The target is a MoaF-related domain-containing protein from Pseudomonadota.

Target sequence: MSNKDFPGLGLRYLADYGEFAFHVDFSADGRTLRWADAKAVDFDAAATTETYSATQIRPGVFWVTWKEADGITVSHAEDFENEKIYAAITIPDQDFITVTGRWIKLN

Starting antibody Fv, with heavy (HC) and light (LC) chains each numbered sequentially: VH: EVKLVESGGGLVQPGGSLRLACATSGFEFVYRGFSWVRQPPGKALEWLGFIKAVLMGETTEYSASVKGRFTISRDNSQSSLYLQMNTLRAEDSATYYCARRLSLRTNFLKYWGQGTLVTVSA VL: DIVMTQSPSSLAVSAGEKVTMNCKSSQSLFSSEDQKNALAWYQQKPGQSPKLLIYWASTRASGVPDRFTGSGSGTDFALTISSVQAEDLAVYYCKQSYSGNTFGGGTKLEIK

Predicted structure:
């Protein structure tokens, strides 16, 4: 599945869950994203790089998934049309978090 | 490899202040919460407080013995944890450890640093 | 505040012997939400930082030998070492995390 039709390519988004938020920056080539705490002063210094997969659910709504170094998994429903995000985060053998928020283009 | 390294310990006079740091590596800092624990020479361990992960709102809790005098903070961009200690007393003399909480909601402490010594003496 | 009392304060045994040390809390540590007791055991070898052995009263942390067994519920807990090894020389602490966080006074284990 190609990420070439993904509307986030080359753009940075705010995933704002209220009590916490992240910046998510998608590479122009569609292979990777970088993410950091929205409060980070220097995004490039704070960011972690991940290889992701994006699947169109319907026009403007994408299922975006990746694995992180500690076996952490992230599943996003990113609604570019209504500016909403739904996330499930699994921390192996410890925690499972579901959260919803705003999905705001930053650049 | 999960690593925690305390620094900033030393000799300080009663009534003084000291800031300890805990530098971390080998894991994604924002998903983790931390405690500070101290141990006076030859005595038992004493839990001082914790700070929760970003996903839990970074809230803090303190033991009664240090509440109001000590403040725990974190710098997620530097993967570092801090303990600000004010109004220090002789009974605060101890080795200070930072430790990583096992999960988002529990206070079981799986990974520990090697400690930094604080001596409060006139 | 929950008071944690450990006994005995020290003991000495020969290698290969079975030991049991005790930890009592001033109130129940049973979490109805988790259906488990908020009690952990830590080992501190001479000159070293503490190491988590047991959490939720009876769950062994990864990498901990199976000779270490945690048991008990409510207010009465025990750590058992089924066949003590020379490297088990340490002080053992229990800690409650039901309400606040409190360590016990420790049990010092020596090998004859």
């Amino acid at each position: 599945m190609s990420n070439k039709d993904f509307p986030g390519l080359g753009l940075r988004y705010l995933a704002d869950y209220g009590e916490f938020a992240f910046h998510v920056d998608f590479s122009a080539d569609g292979r990777t994203l970088r993410w950091a705490d929205a409060k980070a002063v220097d995004f490039d210094a704070a960011a972690t790089t991940e290889t992701y997969s994006a699947t169109q659910i319907r026009p403007g709504v994408f299922w975006v998934t990746w694995k992180e170094a500690d076996g952490i998994t992230v599943s996003h429903a990113e609604d570019f049309e209504n500016e909403k995000i739904y996330a499930a985060i699994t921390i192996p053998d410890q925690d499972f978090i579901t959260v919803t928020g705003r999905w705001i283009k930053l650049n | 490899e999960v690593k925690l390294v305390e620094s900033g310990g030393g000799l300080v006079q009663p009534g003084g202040s000291l800031r300890l740091a805990c530098a971390t590596s080998g894991f994604e800092f924002v998903y983790r919460g931390f405690s500070w624990v101290r141990q006076p020479p030859g005595k038992a361990l004493e839990w001082l407080g914790f700070i929760k992960a970003v996903l839990m709102g970074e809230t803090t809790e303190y033991s009664a013995s240090v509440k109001g005098r000590f403040t725990i903070s974190r710098d997620n961009s530097q993967s570092s944890l801090y303990l600000q200690m004010n109004t220090l007393r002789a009974e605060d003399s101890a080795t200070y450890y930072c430790a990583r909480r096992l999960s988002l909601r529990t206070n079981f402490l799986k990974y520990w640093g090697q400690g930094t010594l604080v001596t409060v003496s006139a | 505040d929950i008071v944690m009392t450990q006994s005995p304060s020290s003991l000495a045994v020969s290698a290969g012997e079975k030991v049991t040390m005790n930890c009592k809390s001033s109130q129940s540590l049973f979490s109805s939400e988790d259906q488990k007791n908020a009690l952990a055991w830590y080992q501190q070898k001479p000159g070293q930082s503490p190491k988590l052995l047991i959490y939720w009263a009876s769950t062994r942390a990864s990498g901990v030998p199976d000779r270490f067994t945690g048991s008990g519920s409510g207010t009465d807990f025990a750590l058992t070492i089924s066949s003590v090894q020379a490297e088990d020389l340490a002080v053992y602490y229990c800690k409650q995390s039901y309400s606040g966080n409190t360590f016990g006074g420790g049990t010092k284990l020596e090998i004859k």

All structures here are computed, so every effect on binding is a prediction rather than a measurement.

The first variant combines HC E58Y, R101L and L102K. In CDR-H2, Glu58 forms a salt bridge with target Lys39 but sits near target Asp37; in CDR-H3, Arg101 has no stable contact and Leu102 grazes target Gln94. The variant is predicted to bind more tightly and becomes the parent. HC Tyr58 packs and hydrogen-bonds against Asp37, while Leu101 and Lys102 stay peripheral. Replacing charge repulsion with a hydrogen bond may outweigh the lost salt bridge.

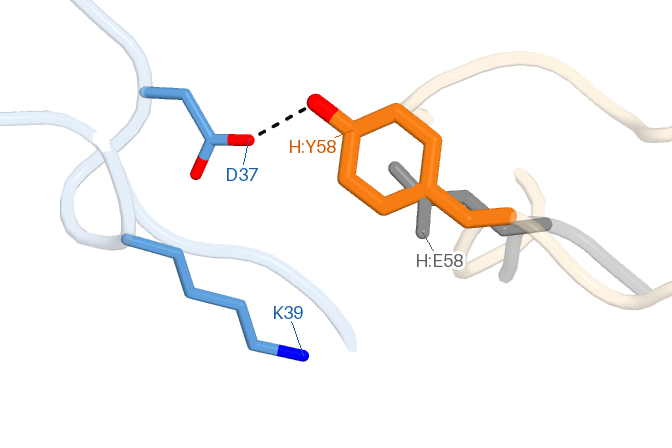
HC E58Y beside target Asp37 and Lys39, with the old side chain gray, the new one orange and target residues blue. These views use one predicted model apiece and draw its polar contacts as dashes; the text goes by what most predictions agree on, which may be fewer bonds.

Next come HC V54A, R100K and L104K. Val54 rests on target Phe22, Arg100 brushes target Gln94, and Leu104 lies against target Asp95 and Ile97, with a backbone hydrogen bond to Asp95. These mutations are expected to hurt badly and are dropped. No reliable binding mode emerges, plausibly because alanine covers less of Phe22 and lysine brings charge to a nonpolar contact.

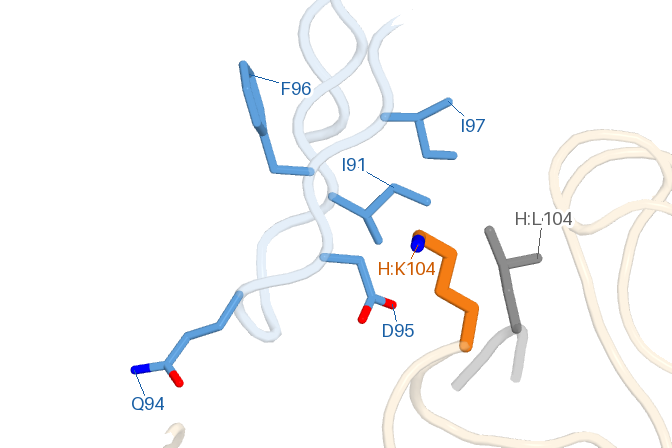
HC L104K with target Ile91, Gln94, Asp95, Phe96 and Ile97.

HC Y58E and K102L restore two starting residues, replacing the tyrosine bonded to target Asp37 and the lysine that skims target Asp93 and Gln94. This is predicted to weaken binding, so the parent stands. HC Glu58 regains both the Lys39 salt bridge and its acidic neighbor Asp37, and Leu102 makes a backbone hydrogen bond to Gln94. Since HC Leu101 remains, the earlier gain probably depends on position 58, 102 or both.

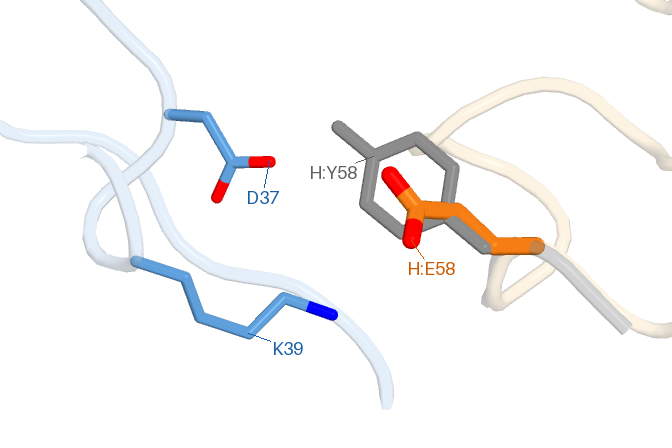
HC Y58E with target Asp37 and Lys39.

HC F27S alters a CDR-H1 residue at the edge of target Asp70, and its partner S103D alters one packed against target Gln94. The pair is predicted to diminish binding and is not kept. HC Ser27 hydrogen-bonds to Asp70, but HC Glu28 loses its backbone bond to that residue. HC Asp103 still meets Gln94 while placing negative charge near target Asp95, a likely cost.

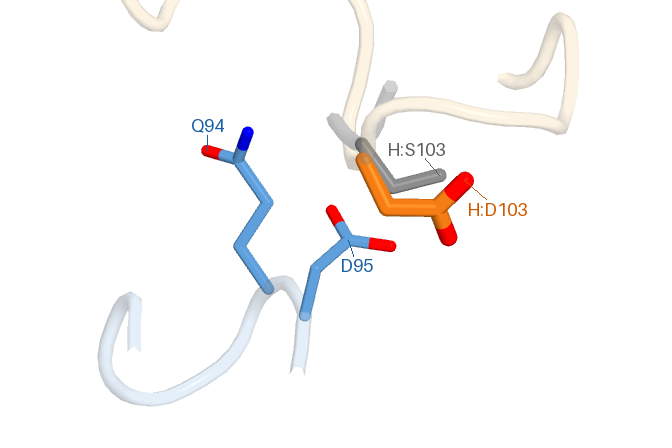
HC S103D with target Gln94 and Asp95.

HC E28Q and R32G both remove charges from CDR-H1. Glu28 lies against target Glu68, Ala69 and Ile72, close to the charges of Glu50 and Glu68, while Arg32 forms a salt bridge with target Asp70 and a hydrogen bond with Gln94. The variant is predicted to stabilize the complex and takes over as parent. HC Gln28 hydrogen-bonds to Glu68 and packs against Ala69, whereas Gly32 makes no lasting contact. A neutral amide probably suits this acidic patch well enough to offset the loss of arginine, though neither mutation is tried alone.

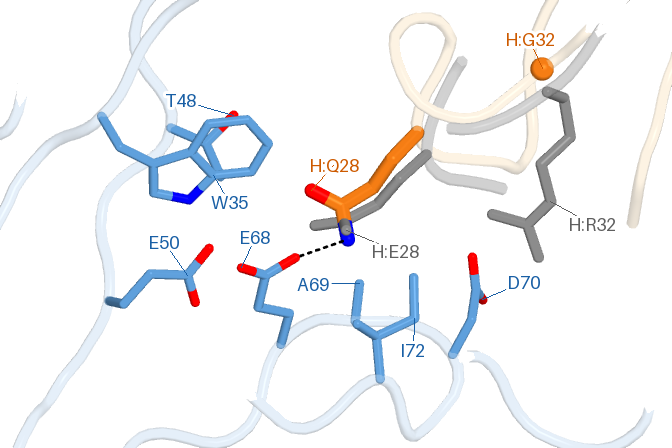
HC E28Q and R32G with target residues including Glu50, Glu68, Ala69, Asp70 and Ile72.

In CDR-H2, HC V54F and Y58M replace the valine on target Phe22 and the tyrosine on target Asp37. The variant is predicted to bind far more weakly and is discarded. HC Phe54 reaches target Phe20, Phe22 and Asp37, but Met58 disengages and Gln28 loses its hydrogen bond to target Glu68. Methionine cannot replace the tyrosine hydroxyl, and the added bulk at 54 may shift the fit.

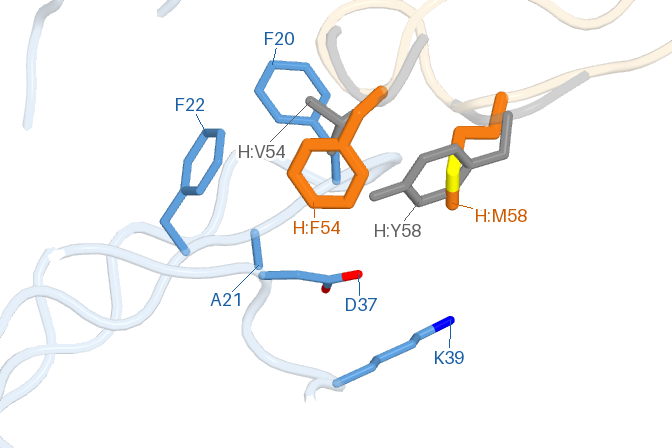
HC V54F and Y58M with target Phe20, Ala21, Phe22, Asp37 and Lys39.

HC G26Y, Y31I and V54M follow. Gly26 grazes target Asp70, Val54 meets target Phe22, and Tyr31 nestles against target Trp35, Glu68, Ile72 and Ile91 while hydrogen-bonding to Glu68. Together they are predicted to destabilize the complex severely, leaving the parent in place. The variant has no dependable pose. Isoleucine lacks tyrosine's ring and hydroxyl, which may matter, though the two enlarged residues could also interfere.

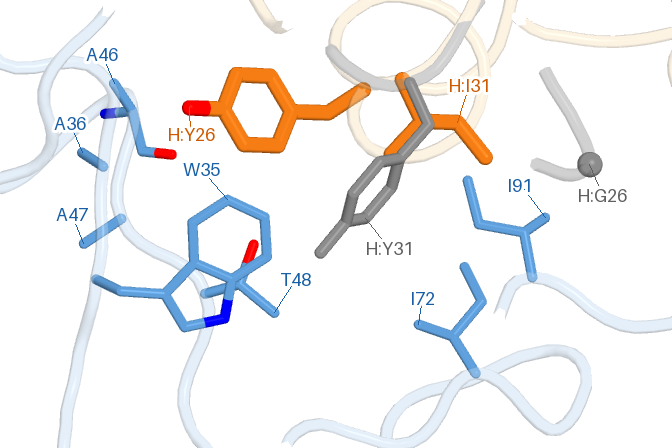
HC Y31I and G26Y laid onto the parent's pose, with target residues including Trp35, Thr48, Ile72 and Ile91.

In CDR-H3, HC S103G and L104M change the serine against target Gln94 and the leucine that now covers target Ile91, Asp95 and Ile97. They are predicted to weaken binding sharply and are not retained. The placement of the antibody becomes uncertain. Methionine is still hydrophobic, so leucine's shape may be important, or glycine may make the loop too flexible.

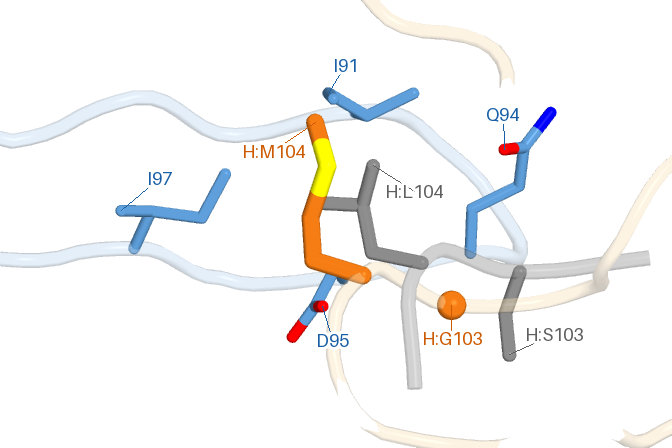
HC L104M and S103G with target Ile91, Gln94, Asp95 and Ile97.

HC Y31R and L104Y replace the tyrosine by target Trp35 and Glu68 and the leucine by target Ile97, both of which touch target Ile91. The pair is expected to hurt greatly, and the parent is kept. No convincing complex is modeled. Arginine could in principle pair with Glu68 but may suit the nonpolar surroundings poorly, and tyrosine may be too large at 104.

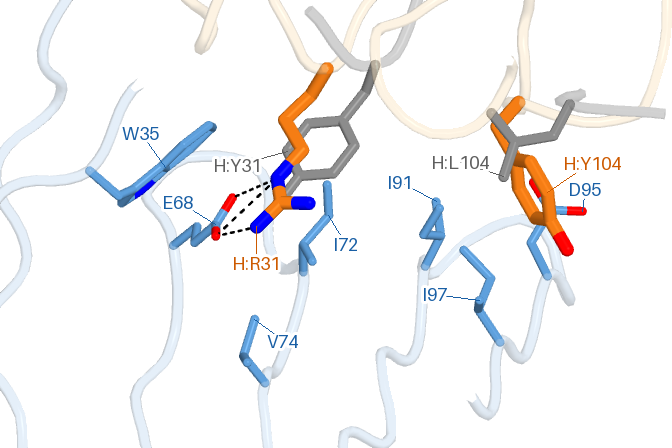
HC Y31R and L104Y with target residues including Trp35, Glu68, Ile72, Ile91 and Ile97.

HC Y31M and L104I revisit those residues flanking target Ile91, alongside G57D at a CDR-H2 glycine that skims target Glu19. Much weaker binding is predicted, and the variant is set aside. HC Met31 touches target Phe22 and Ile91 and bonds to Gln94 through its backbone, but loses Trp35, Glu68 and Ile72. HC Ile104 keeps Asp95 and Ile97 but loses Ile91. These losses apparently outweigh a new salt bridge between HC Asp57 and target Lys39.

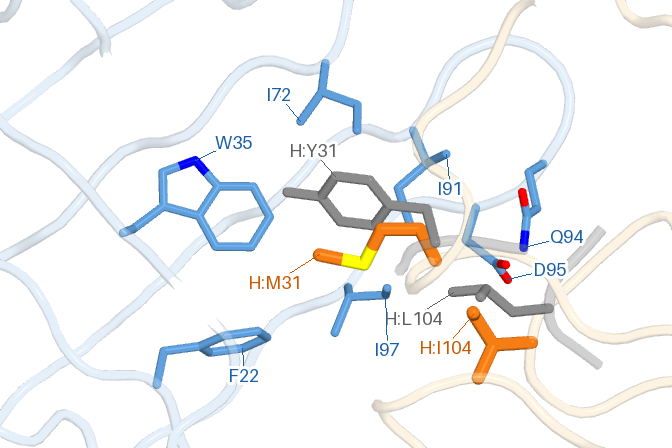
HC Y31M and L104I with target residues including Phe22, Trp35, Ile72, Ile91 and Ile97.

HC G26D and L55D introduce acids where Gly26 borders target Asp70 and where Leu55, in CDR-H2, packs against target Phe20, Phe22 and Ile89. They are predicted to diminish binding greatly and are dropped. With no trustworthy pose, the cause is uncertain, but burying a carboxylate among hydrophobic residues should be costly, and HC Asp26 may repel Asp70.

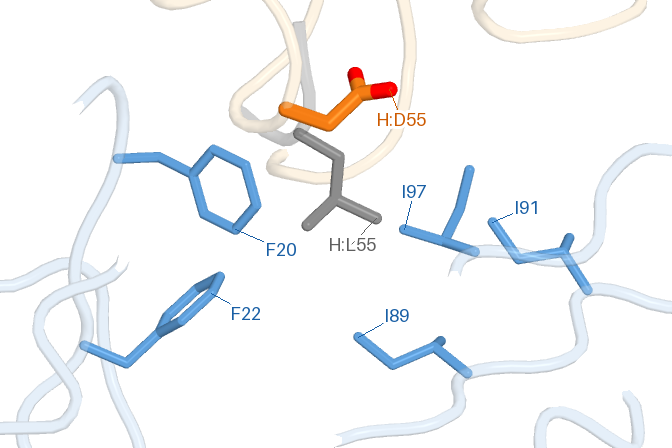
HC L55D laid onto the parent's pose, with target Phe20, Phe22, Ile89, Ile91 and Ile97.

HC Y31K and L104K put lysines in place of the tyrosine bonded to target Glu68 and the leucine bonded through its backbone to target Asp95. The variant is predicted to bind far more weakly, so the parent remains. It finds no well-defined pose. Despite the nearby acids, both sites also contain isoleucines and probably need nonpolar packing more than positive charge.

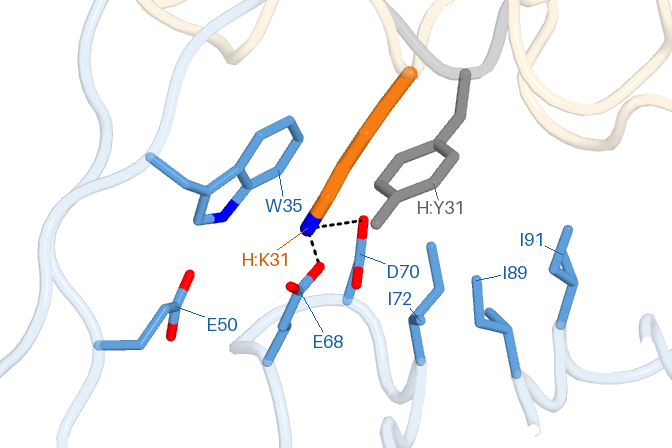
HC Y31K with target residues including Trp35, Glu68, Asp70, Ile72 and Ile91.

HC G26P, F27Y and Y31F all lie in CDR-H1, where Gly26 and Phe27 lightly touch target Asp70 and Tyr31 bonds to target Glu68. They are predicted to destabilize the complex substantially and are not carried forward. HC Pro26 has no stable contact, and Tyr27 packs against target Ala69 and Asp70. HC Phe31 retains target Trp35, Ile72 and Ile91 but loses Glu68, while HC Leu55 shifts from target Phe22 and Ile89 toward Ile97. The missing hydroxyl is a plausible cause, although proline may also distort the loop.

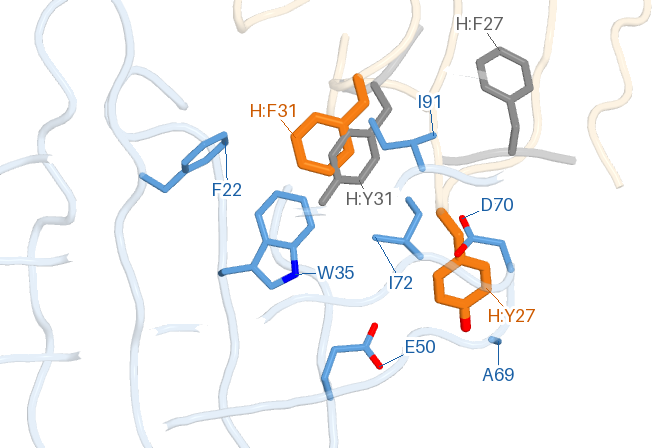
HC Y31F and F27Y with target residues including Trp35, Ala69, Asp70, Ile72 and Ile91.

HC Y31N and L55N substitute small amides for the tyrosine against target Trp35 and Ile72 and the leucine against target Phe20 and Phe22. This is expected to hurt considerably, and the parent is unchanged. No reliable pose results; asparagine is probably too short and polar to cover these surfaces.

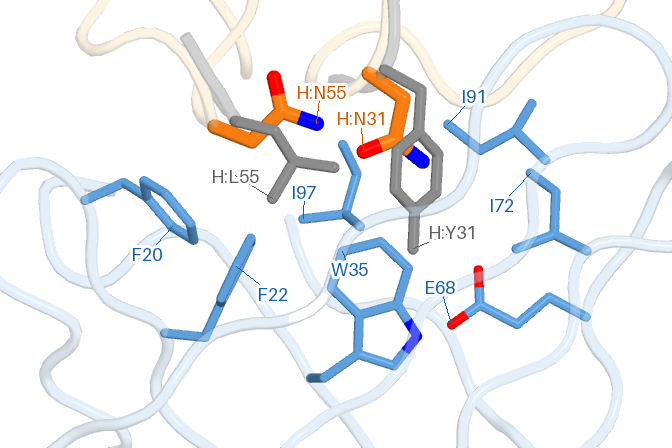
HC L55N and Y31N laid onto the parent's pose, with target residues including Phe20, Phe22, Trp35 and Ile72.

HC R105K and K110A change CDR-H3, where Arg105 grazes target Asp95 and Lys110 has no consistent target contact. The pair is predicted to strengthen binding and is kept. HC Lys105 lightly touches Asp95 and Ile97, Ala110 remains uninvolved, and HC Gln28 no longer packs against target Ala69. These contacts do not explain the gain.

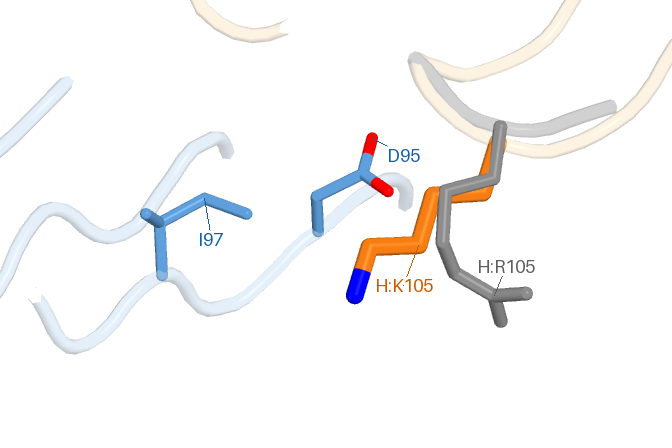
HC R105K with target Asp95 and Ile97.

This variant is the best overall and is predicted to bind far more tightly than the start, with a confidently modeled interface. It carries HC E28Q, R32G, E58Y, R101L, L102K, R105K and K110A, and the LC is unchanged.

Final sequence: VH: EVKLVESGGGLVQPGGSLRLACATSGFQFVYGGFSWVRQPPGKALEWLGFIKAVLMGYTTEYSASVKGRFTISRDNSQSSLYLQMNTLRAEDSATYYCARLKSLKTNFLAYWGQGTLVTVSA VL: DIVMTQSPSSLAVSAGEKVTMNCKSSQSLFSSEDQKNALAWYQQKPGQSPKLLIYWASTRASGVPDRFTGSGSGTDFALTISSVQAEDLAVYYCKQSYSGNTFGGGTKLEIK

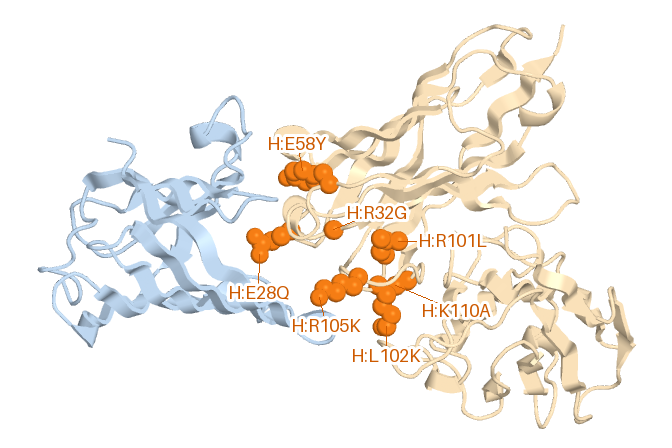
The final complex, with the target pale blue, the binder pale orange and side chains that differ from the start as orange spheres.

The predictions favor a hydrophobic HC core: Tyr31 against target Trp35, Ile72 and Ile91 with a hydrogen bond to Glu68, Val30 on Trp35, Val54 on Phe22, Leu55 on Phe20, Phe22 and Ile89, and Leu104 on Ile91 and Ile97 with its backbone bonded to Asp95. Around this core they favor neutral polar residues, namely HC Gln28 at target Glu68, Tyr58 at Asp37 and Ser103 at Gln94. They disfavor acids beside the target's carboxylates, even with a salt bridge available, and charged or small polar residues in the core. Even conservative replacements at HC 31, 54 and 104 appear only in variants predicted to bind much more weakly, though always alongside other mutations, so their individual costs remain unresolved.